Nanobody designs against a Bdellovibrionales acylphosphatase

The target was an acylphosphatase from an unclassified member of the Bdellovibrionales.

Target sequence: MQCFKFVVSGRVQGVCFRASTVRFVTKTHLNIRGYVKNVSNGDVEVLAQGDSESLDVLHGWLKKGPPLAKVLSVKVVKIDSFCNYDDFKITY

Starting nanobody, numbered sequentially along the chain: QVQLVESGGGLVQAGGSLRLSCAASGLTVRDALMGWFRQAPGKEREFVAAIGFTGDEKYADSVKGRFTISRDNSKNTQYLQMNSLKPEDTAVYYCAASDSGRYYDSRSYDYWGQGTQVTVSS

Structure prediction before any mutation:
């Protein structure tokens, strides 16, 4: 299990990005824990703990986002400390 | 505009080694799922190895312990080091890349090279 932070930039707020991310993780049965939230600079932040395949699948989806989104970049940061989450949900 | 260009194939004796390279343009190897597939004449294309953005490596059972996938992000290139080669490794080897993150399924790879021939003589 590894933990990564994804910072998604572009037209990504106000387009159901957070809800769509949670739905994708659930519908695809990814073994992912963490959160998705809006950041004040207009980005969407996803913290994800999971196995490598689940993380690769999530990373691929985040590059596209929901239909109304226009993703310009996804920055990936490995988190070396413990990620201690029980579920994956929207955080405010 | 993604291009994947393989090199390093050739003729080698059984027990020998080859290193395949796949230079990428139009995508960043660091950020993609990169893979190798192979196809022998009259057979279906089969999975050989893949490396994800996390650095995790996956191998077909038939090549475990003999083949090593790697990447050099500064050169935007992935490699397949093939050791202890056997005649049954003879095939065209294809570099592949995916944005979707499914390691083993060739249908989830969006981009493919033209292939490089590897021939292992007994």
């Amino acid at each position: 299990m590894q933990c990564f932070k994804f910072v998604v930039s572009g037209r990504v707020q106000g387009v159901c990005f957070r809800a769509s991310t949670v739905r994708f993780v659930t519908k695809t049965h990814l073994n992912i824990r963490g959160y998705v939230k809006n950041v004040s600079n207009g980005d969407v932040e996803v913290l994800a703990q999971g196995d490598s395949e689940s993380l690769d699948v999530l990373h691929g989806w985040l590059k596209k986002g929901p239909p109304l989104a226009k993703v310009l970049s996804v920055k990936v940061v490995k988190i070396d400390s413990f990620c201690n989450y029980d579920d994956f949900k929207i955080t405010y | 505009q993604v291009q994947l260009v393989e090199s390093g194939g050739g003729l080698v004796q059984a027990g020998g080694s080859l290193r395949l390279s796949c230079a990428a343009s139009g995508l960043t190897v660091r950020d993609a799922l990169m893979g190798w597939f192979r196809q022998a004449p009259g057979k279906e294309r089969e999975f050989v190895a893949a490396i994800g953005f996390t650095g995790d490596e996956k191998y077909a059972d038939s090549v475990k312990g003999r083949f090593t996938i790697s990447r050099d992000n500064s050169k935007n290139t992935q490699y397949l080091q093939m050791n202890s080669l056997k005649p049954e490794d003879t095939a065209v080897y294809y570099c592949a890349a995916s944005d979707s993150g499914r390691y083993y399924d060739s249908r989830s790879y969006d981009y493919w090279g033209q292939g490089t021939q590897v021939t292992v003589s007994s």

Every structure and binding outcome here was computed, and none was measured in an assay.

1. The first candidate combined G52→P and F53→W in CDR2 with Y103→S in CDR3. The binder's G52 had grazed target D56, and its Y103 had touched target E53 and hydrogen-bonded to target D56. Its F53 had nestled among the target's F4, F6, L55, D56, H59 and V76. After these replacements, the binder was predicted to bind more loosely than the incumbent, the best design so far. No reliable placement emerged. Tryptophan may have crowded the site, though the rigid proline or the lost tyrosine could also have been responsible.

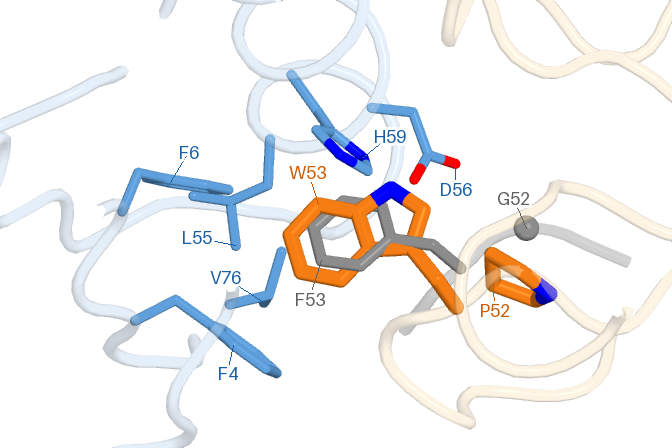
F53→W and G52→P near target F4, F6, L55, D56, H59 and V76, with old side chains gray, new ones orange and target residues blue. In every panel, a dashed line is a polar contact in that particular model; some don't hold up in repeat predictions, and the text doesn't count them.

2. Next came F53→W, T54→D and S100→N. Beside F53, the binder's T54 had rested on target F4 and L55 and hydrogen-bonded to target S52, while S100 in CDR3 had skimmed target D56 and V57. This candidate underperformed the incumbent in the predictions, and its position was uncertain. Threonine offers both a methyl and a hydroxyl, so a charged aspartate plausibly suited that partly greasy spot less well.

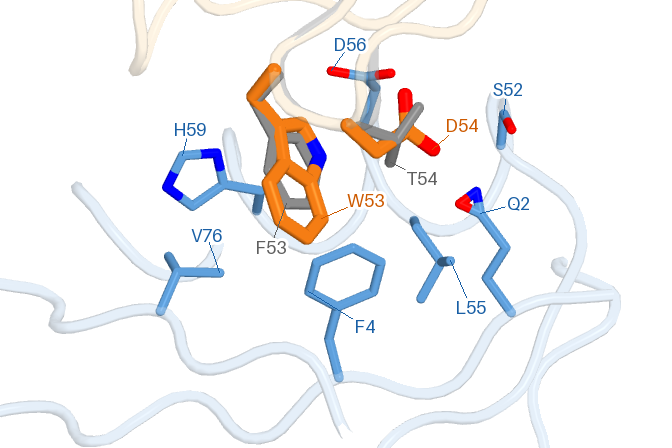
F53→W and T54→D, laid onto the earlier design's pose, near target F4, S52, L55 and V76.

3. D56→W and Y103→L removed the binder's CDR2 aspartate, which had hydrogen-bonded to target S52, and the tyrosine that reached target E53 and D56. For the binder carrying both, modelled association was disfavored relative to the incumbent. It found no dependable docking, perhaps because neither new side chain could reproduce the old hydrogen bonds.

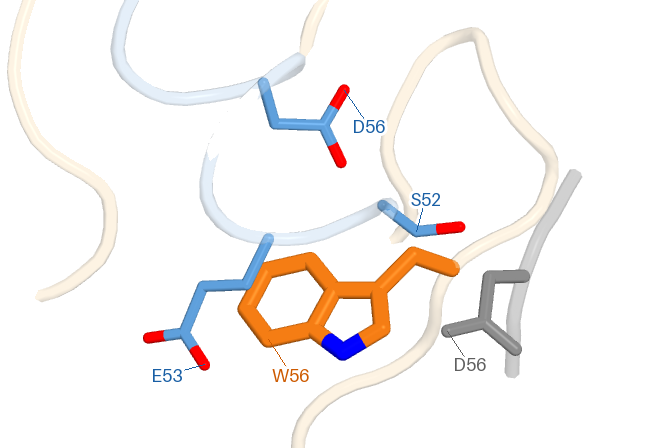
D56→W in the binder, near target S52, E53 and D56.

4. D99→T and S100→T altered CDR3, where D99 had formed a salt bridge with target K63 and S100 had lightly touched target D56 and V57. The mutant was expected to bind about as well as the incumbent, which stayed in place. Both threonines brushed target G60, and T100 kept the serine's faint contacts. The salt bridge had gone at little apparent cost, suggesting that it contributed little.

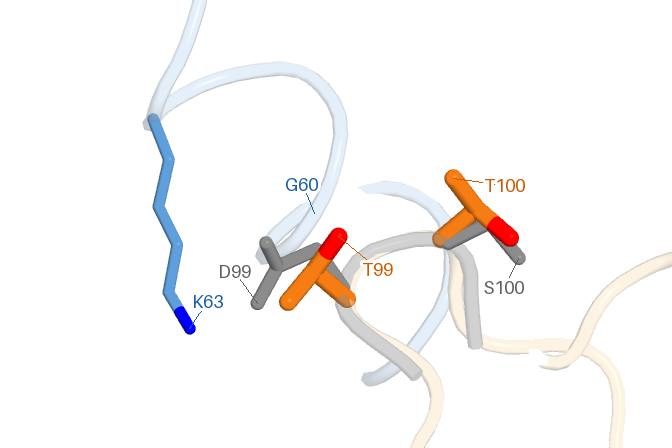
D99→T and S100→T near target G60 and K63.

5. F53→I and D56→P replaced the binder's ring against target F4, F6 and L55, along with its hydrogen-bonding partner for target S52. Under these replacements, the computed interface became weaker, with no clear binding geometry. Isoleucine lacks phenylalanine's broad, flat face, and proline constrains the backbone while offering no polar side chain, so either could have hurt.

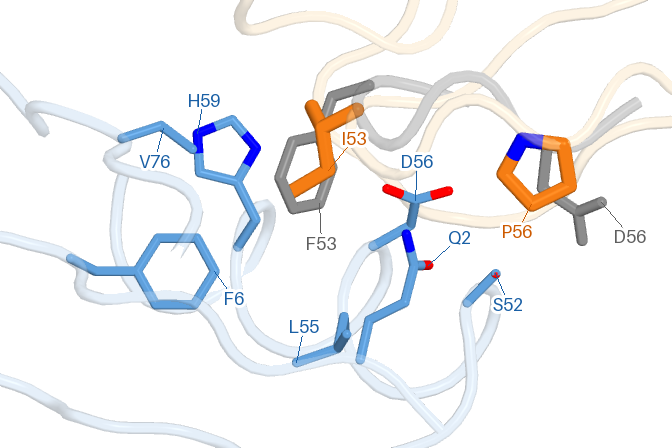
F53→I and D56→P near target F6, S52, L55, H59 and V76.

6. G101→R stood alone, at a CDR3 glycine that had just reached target E53, D56 and V57. After this replacement, predicted binding was looser, and the nanobody could not be placed with confidence. The nearby acids might have welcomed a positive charge, but the loop probably needed glycine's small size or backbone freedom.

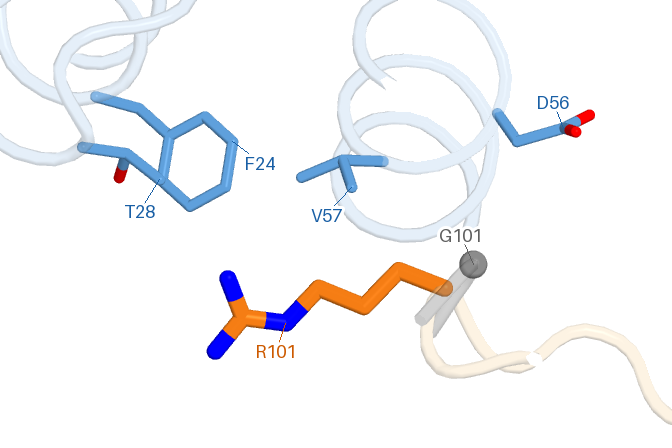
G101→R near target F24, T28, D56 and V57.

7. G52→Y put a large side chain where the binder's glycine had only grazed target D56. This candidate was computed to outperform the incumbent and took its place. Y52 lay against target S52, E53 and D56, while the binder's S100 settled onto target D56 and the G101 backbone hydrogen-bonded to it. The binder's F53 lost its backbone bond to that aspartate, and R102 lost its salt bridge with target E53 and its contact with V57. Filling empty space along the target's helix apparently outweighed those losses.

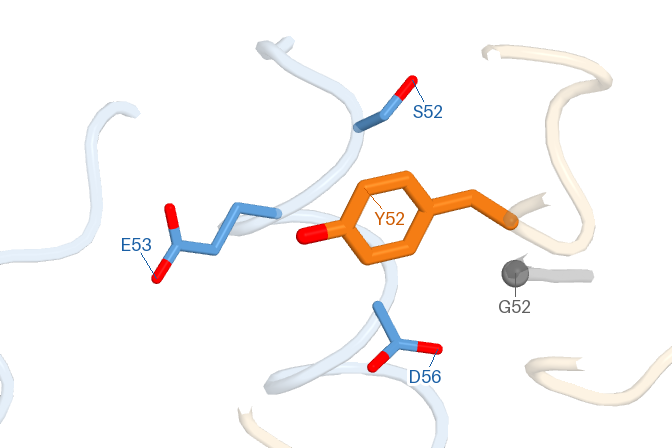
G52→Y near target S52, E53 and D56.

8. L33→I, Y52→F and F53→M came together. The binder's L33 in CDR1 had barely reached target D56, Y52 had covered target S52, E53 and D56, and F53 had occupied the patch around target F4 and F6. For this candidate, predicted association was strongly disfavored relative to the incumbent, and no trustworthy complex emerged. Losing the tyrosine hydroxyl beside polar residues, or trading a rigid ring for flexible methionine, might explain it, but neither was tested alone.

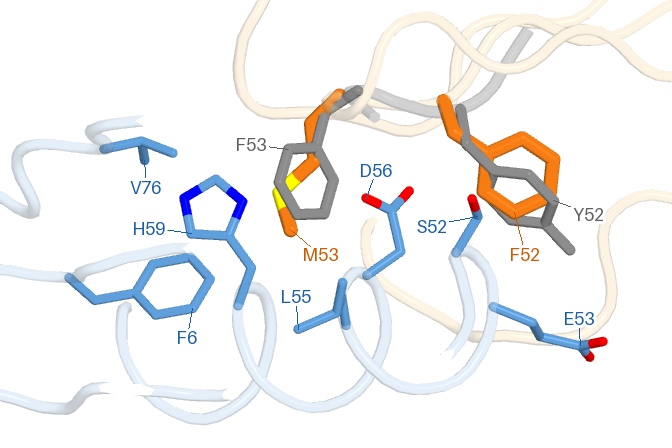
F53→M and Y52→F near target F6, S52, E53, L55, D56 and V76.

9. A32→K in CDR1, E57→T in CDR2 and S108→T in CDR3 changed residues that had no lasting contact with the target. The mutant was expected to bind more avidly and became the incumbent. Neither threonine engaged the target, K32 sat near the like-charged target K63, and the binder's S100 and G101 lost their hold on target D56. These contacts did not explain the gain.

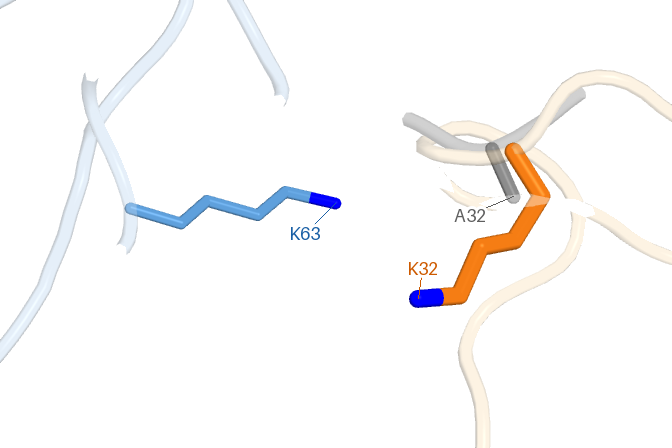
A32→K near target K63.

10. F53→Y and D56→N were chemically modest replacements of the binder's ring against target F4, F6, L55 and V76 and its aspartate bonded to target S52. Under this pair, the modelled interface became much weaker, and the binding mode was unresolved. The added hydroxyl may have been unwelcome among hydrophobic residues, or neutral asparagine may have been a poorer partner for the serine.

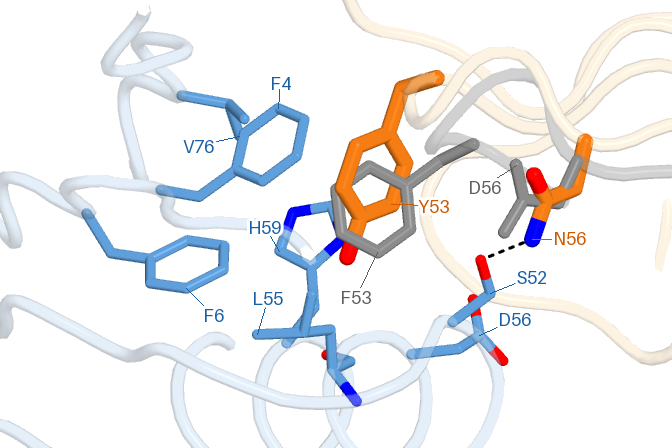
F53→Y and D56→N near target F4, F6, S52, L55 and V76.

11. Y52→D and F53→M removed the binder's neighboring CDR2 rings, one from target S52, E53 and D56 and the other from the hydrophobic patch. After these replacements, the binder was predicted to bind far more loosely, with no convincing placement. Besides giving up aromatic surface, it probably brought a negative charge close to the target's acidic E53 and D56.

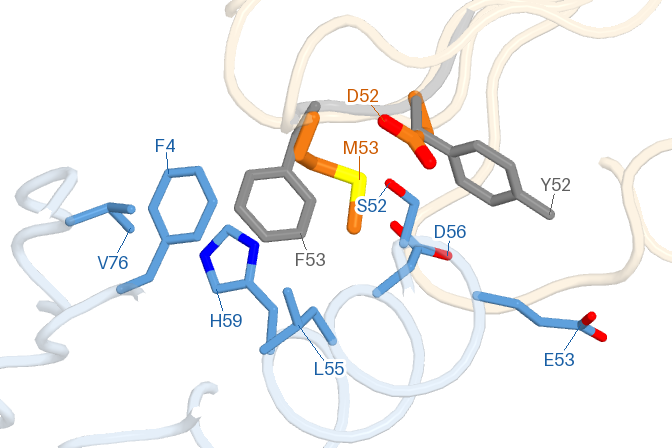
F53→M and Y52→D, laid onto the earlier design's pose, near target F4, S52, E53, L55 and D56.

12. In D31→N and D56→L, the binder's CDR1 aspartate had been brushing target H59 and K63, and its CDR2 aspartate had been bonded to target S52. The candidate fell far short of the incumbent in the predictions and could not be docked reliably. Leucine cannot hydrogen-bond through its side chain, making it the likelier culprit, although D31→N was not isolated.

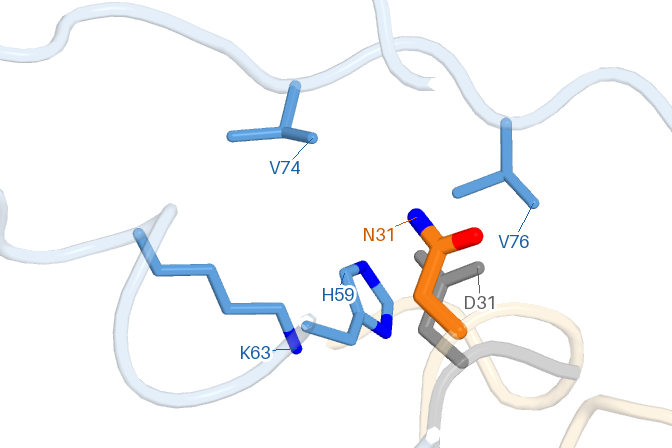
D31→N near target H59, K63, V74 and V76.

13. R30→S and R102→P removed arginines from CDR1 and CDR3. R30 had made no persistent contact, and R102 had only skimmed target E53. For the binder carrying both, computed association was favored, making it the new incumbent. Neither new residue held on to the target, but the binder's S100 and G101 regained their packing and backbone hydrogen bond with target D56. Proline may have steadied that loop, though R30→S could have shared the credit.

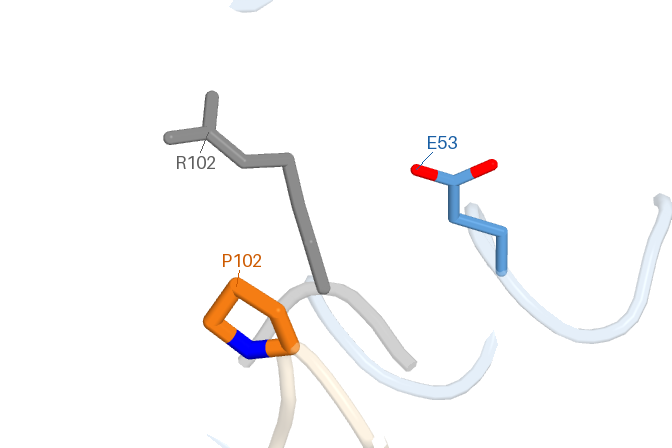
R102→P near target E53.

14. This candidate carried D31→S, K32→E and Y52→N. The binder's D31 had made a backbone hydrogen bond to target K63, K32 had sat near that lysine, and Y52 had rested on target S52 and D56. The mutant was expected to bind far less avidly than the incumbent. S31 merely brushed target V76, E32 made no steady contact, and N52 just reached target D56. The binder's D99 gained a backbone bond to target K63, but its T54 left target F4 and its D56 left target S52. Shrinking the tyrosine plausibly loosened CDR2, and removing the like-charge pairing did not rescue the design.

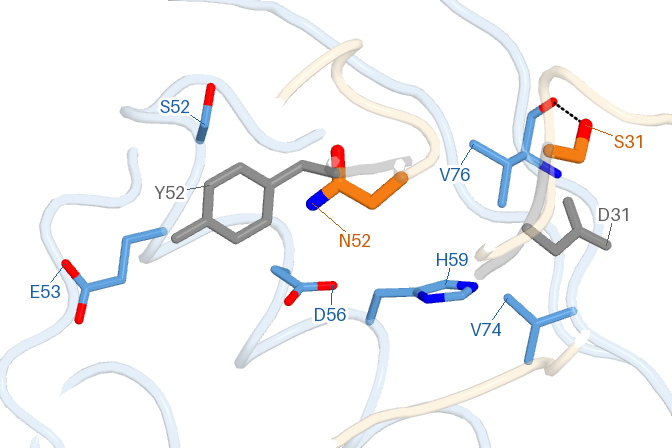
Y52→N and D31→S near target S52, E53, D56, H59 and V76.

15. L33→I, F53→L and D56→E each kept the residue's broad character. The binder's L33 had grazed target D56, F53 had filled the hydrophobic patch, and its own D56 had bonded to target S52. Under these replacements, the predicted interface became much weaker, with no settled orientation. Leucine is not flat and glutamate is longer than aspartate, so shape and reach may have mattered as much as greasiness and charge.

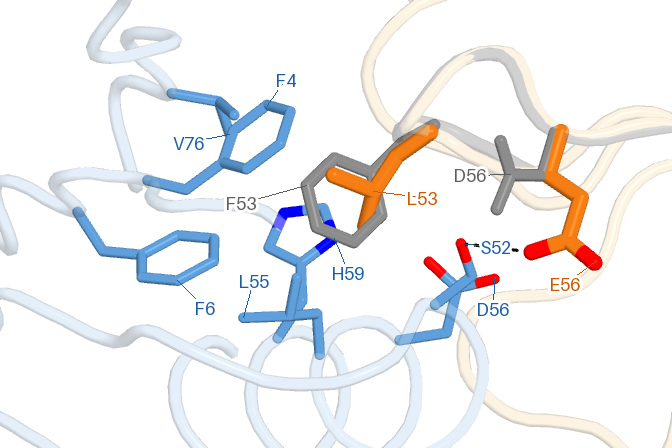
F53→L and D56→E near target F4, F6, S52, L55 and V76.

16. S98→A and D99→L changed a CDR3 serine with no steady target contact and the aspartate salt-bridged to target K63. After these replacements, modelled binding was much as before, and the incumbent remained. A98 stayed clear of the target, while L99 still leaned on target K63. As in candidate 4, the salt bridge appeared dispensable.

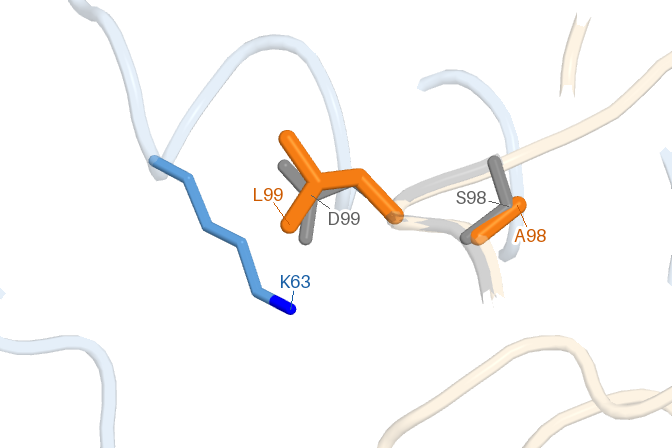
D99→L and S98→A near target K63.

The best design overall was candidate 13, which carried R30→S, A32→K, G52→Y, E57→T, R102→P and S108→T. It was predicted to bind far better than the starting nanobody, with moderate confidence in the modelled interface.

Final sequence: QVQLVESGGGLVQAGGSLRLSCAASGLTVSDKLMGWFRQAPGKEREFVAAIYFTGDTKYADSVKGRFTISRDNSKNTQYLQMNSLKPEDTAVYYCAASDSGPYYDSRTYDYWGQGTQVTVSS

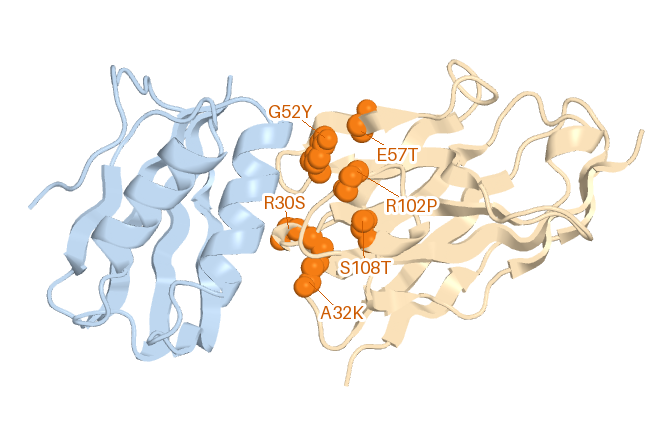
The final complex, with the target pale blue, the binder pale orange and side chains that differ from the start as orange spheres.

The predictions favored an interface carried by CDR2. At binder position 52 they favored tyrosine against target S52 and D56, the only replacement shown to help by itself. They also favored phenylalanine at binder position 53, between the target's strands (F4, F6, V76) and helix (L55, H59), with threonine at 54 and aspartate at 56 hydrogen-bonding to target S52. Every candidate that altered binder position 53, 54 or 56 fared worse, though always with other replacements alongside.

In CDR3, the predictions favored a small S100 and G101 close to target D56, and accepted proline at 102 and threonine or leucine at 99. Salt bridges to target E53 and K63 appeared optional. They argued against arginine at binder position 101 and, more tentatively, against shrinking Y52 or making even conservative swaps at the binder's F53 and D56.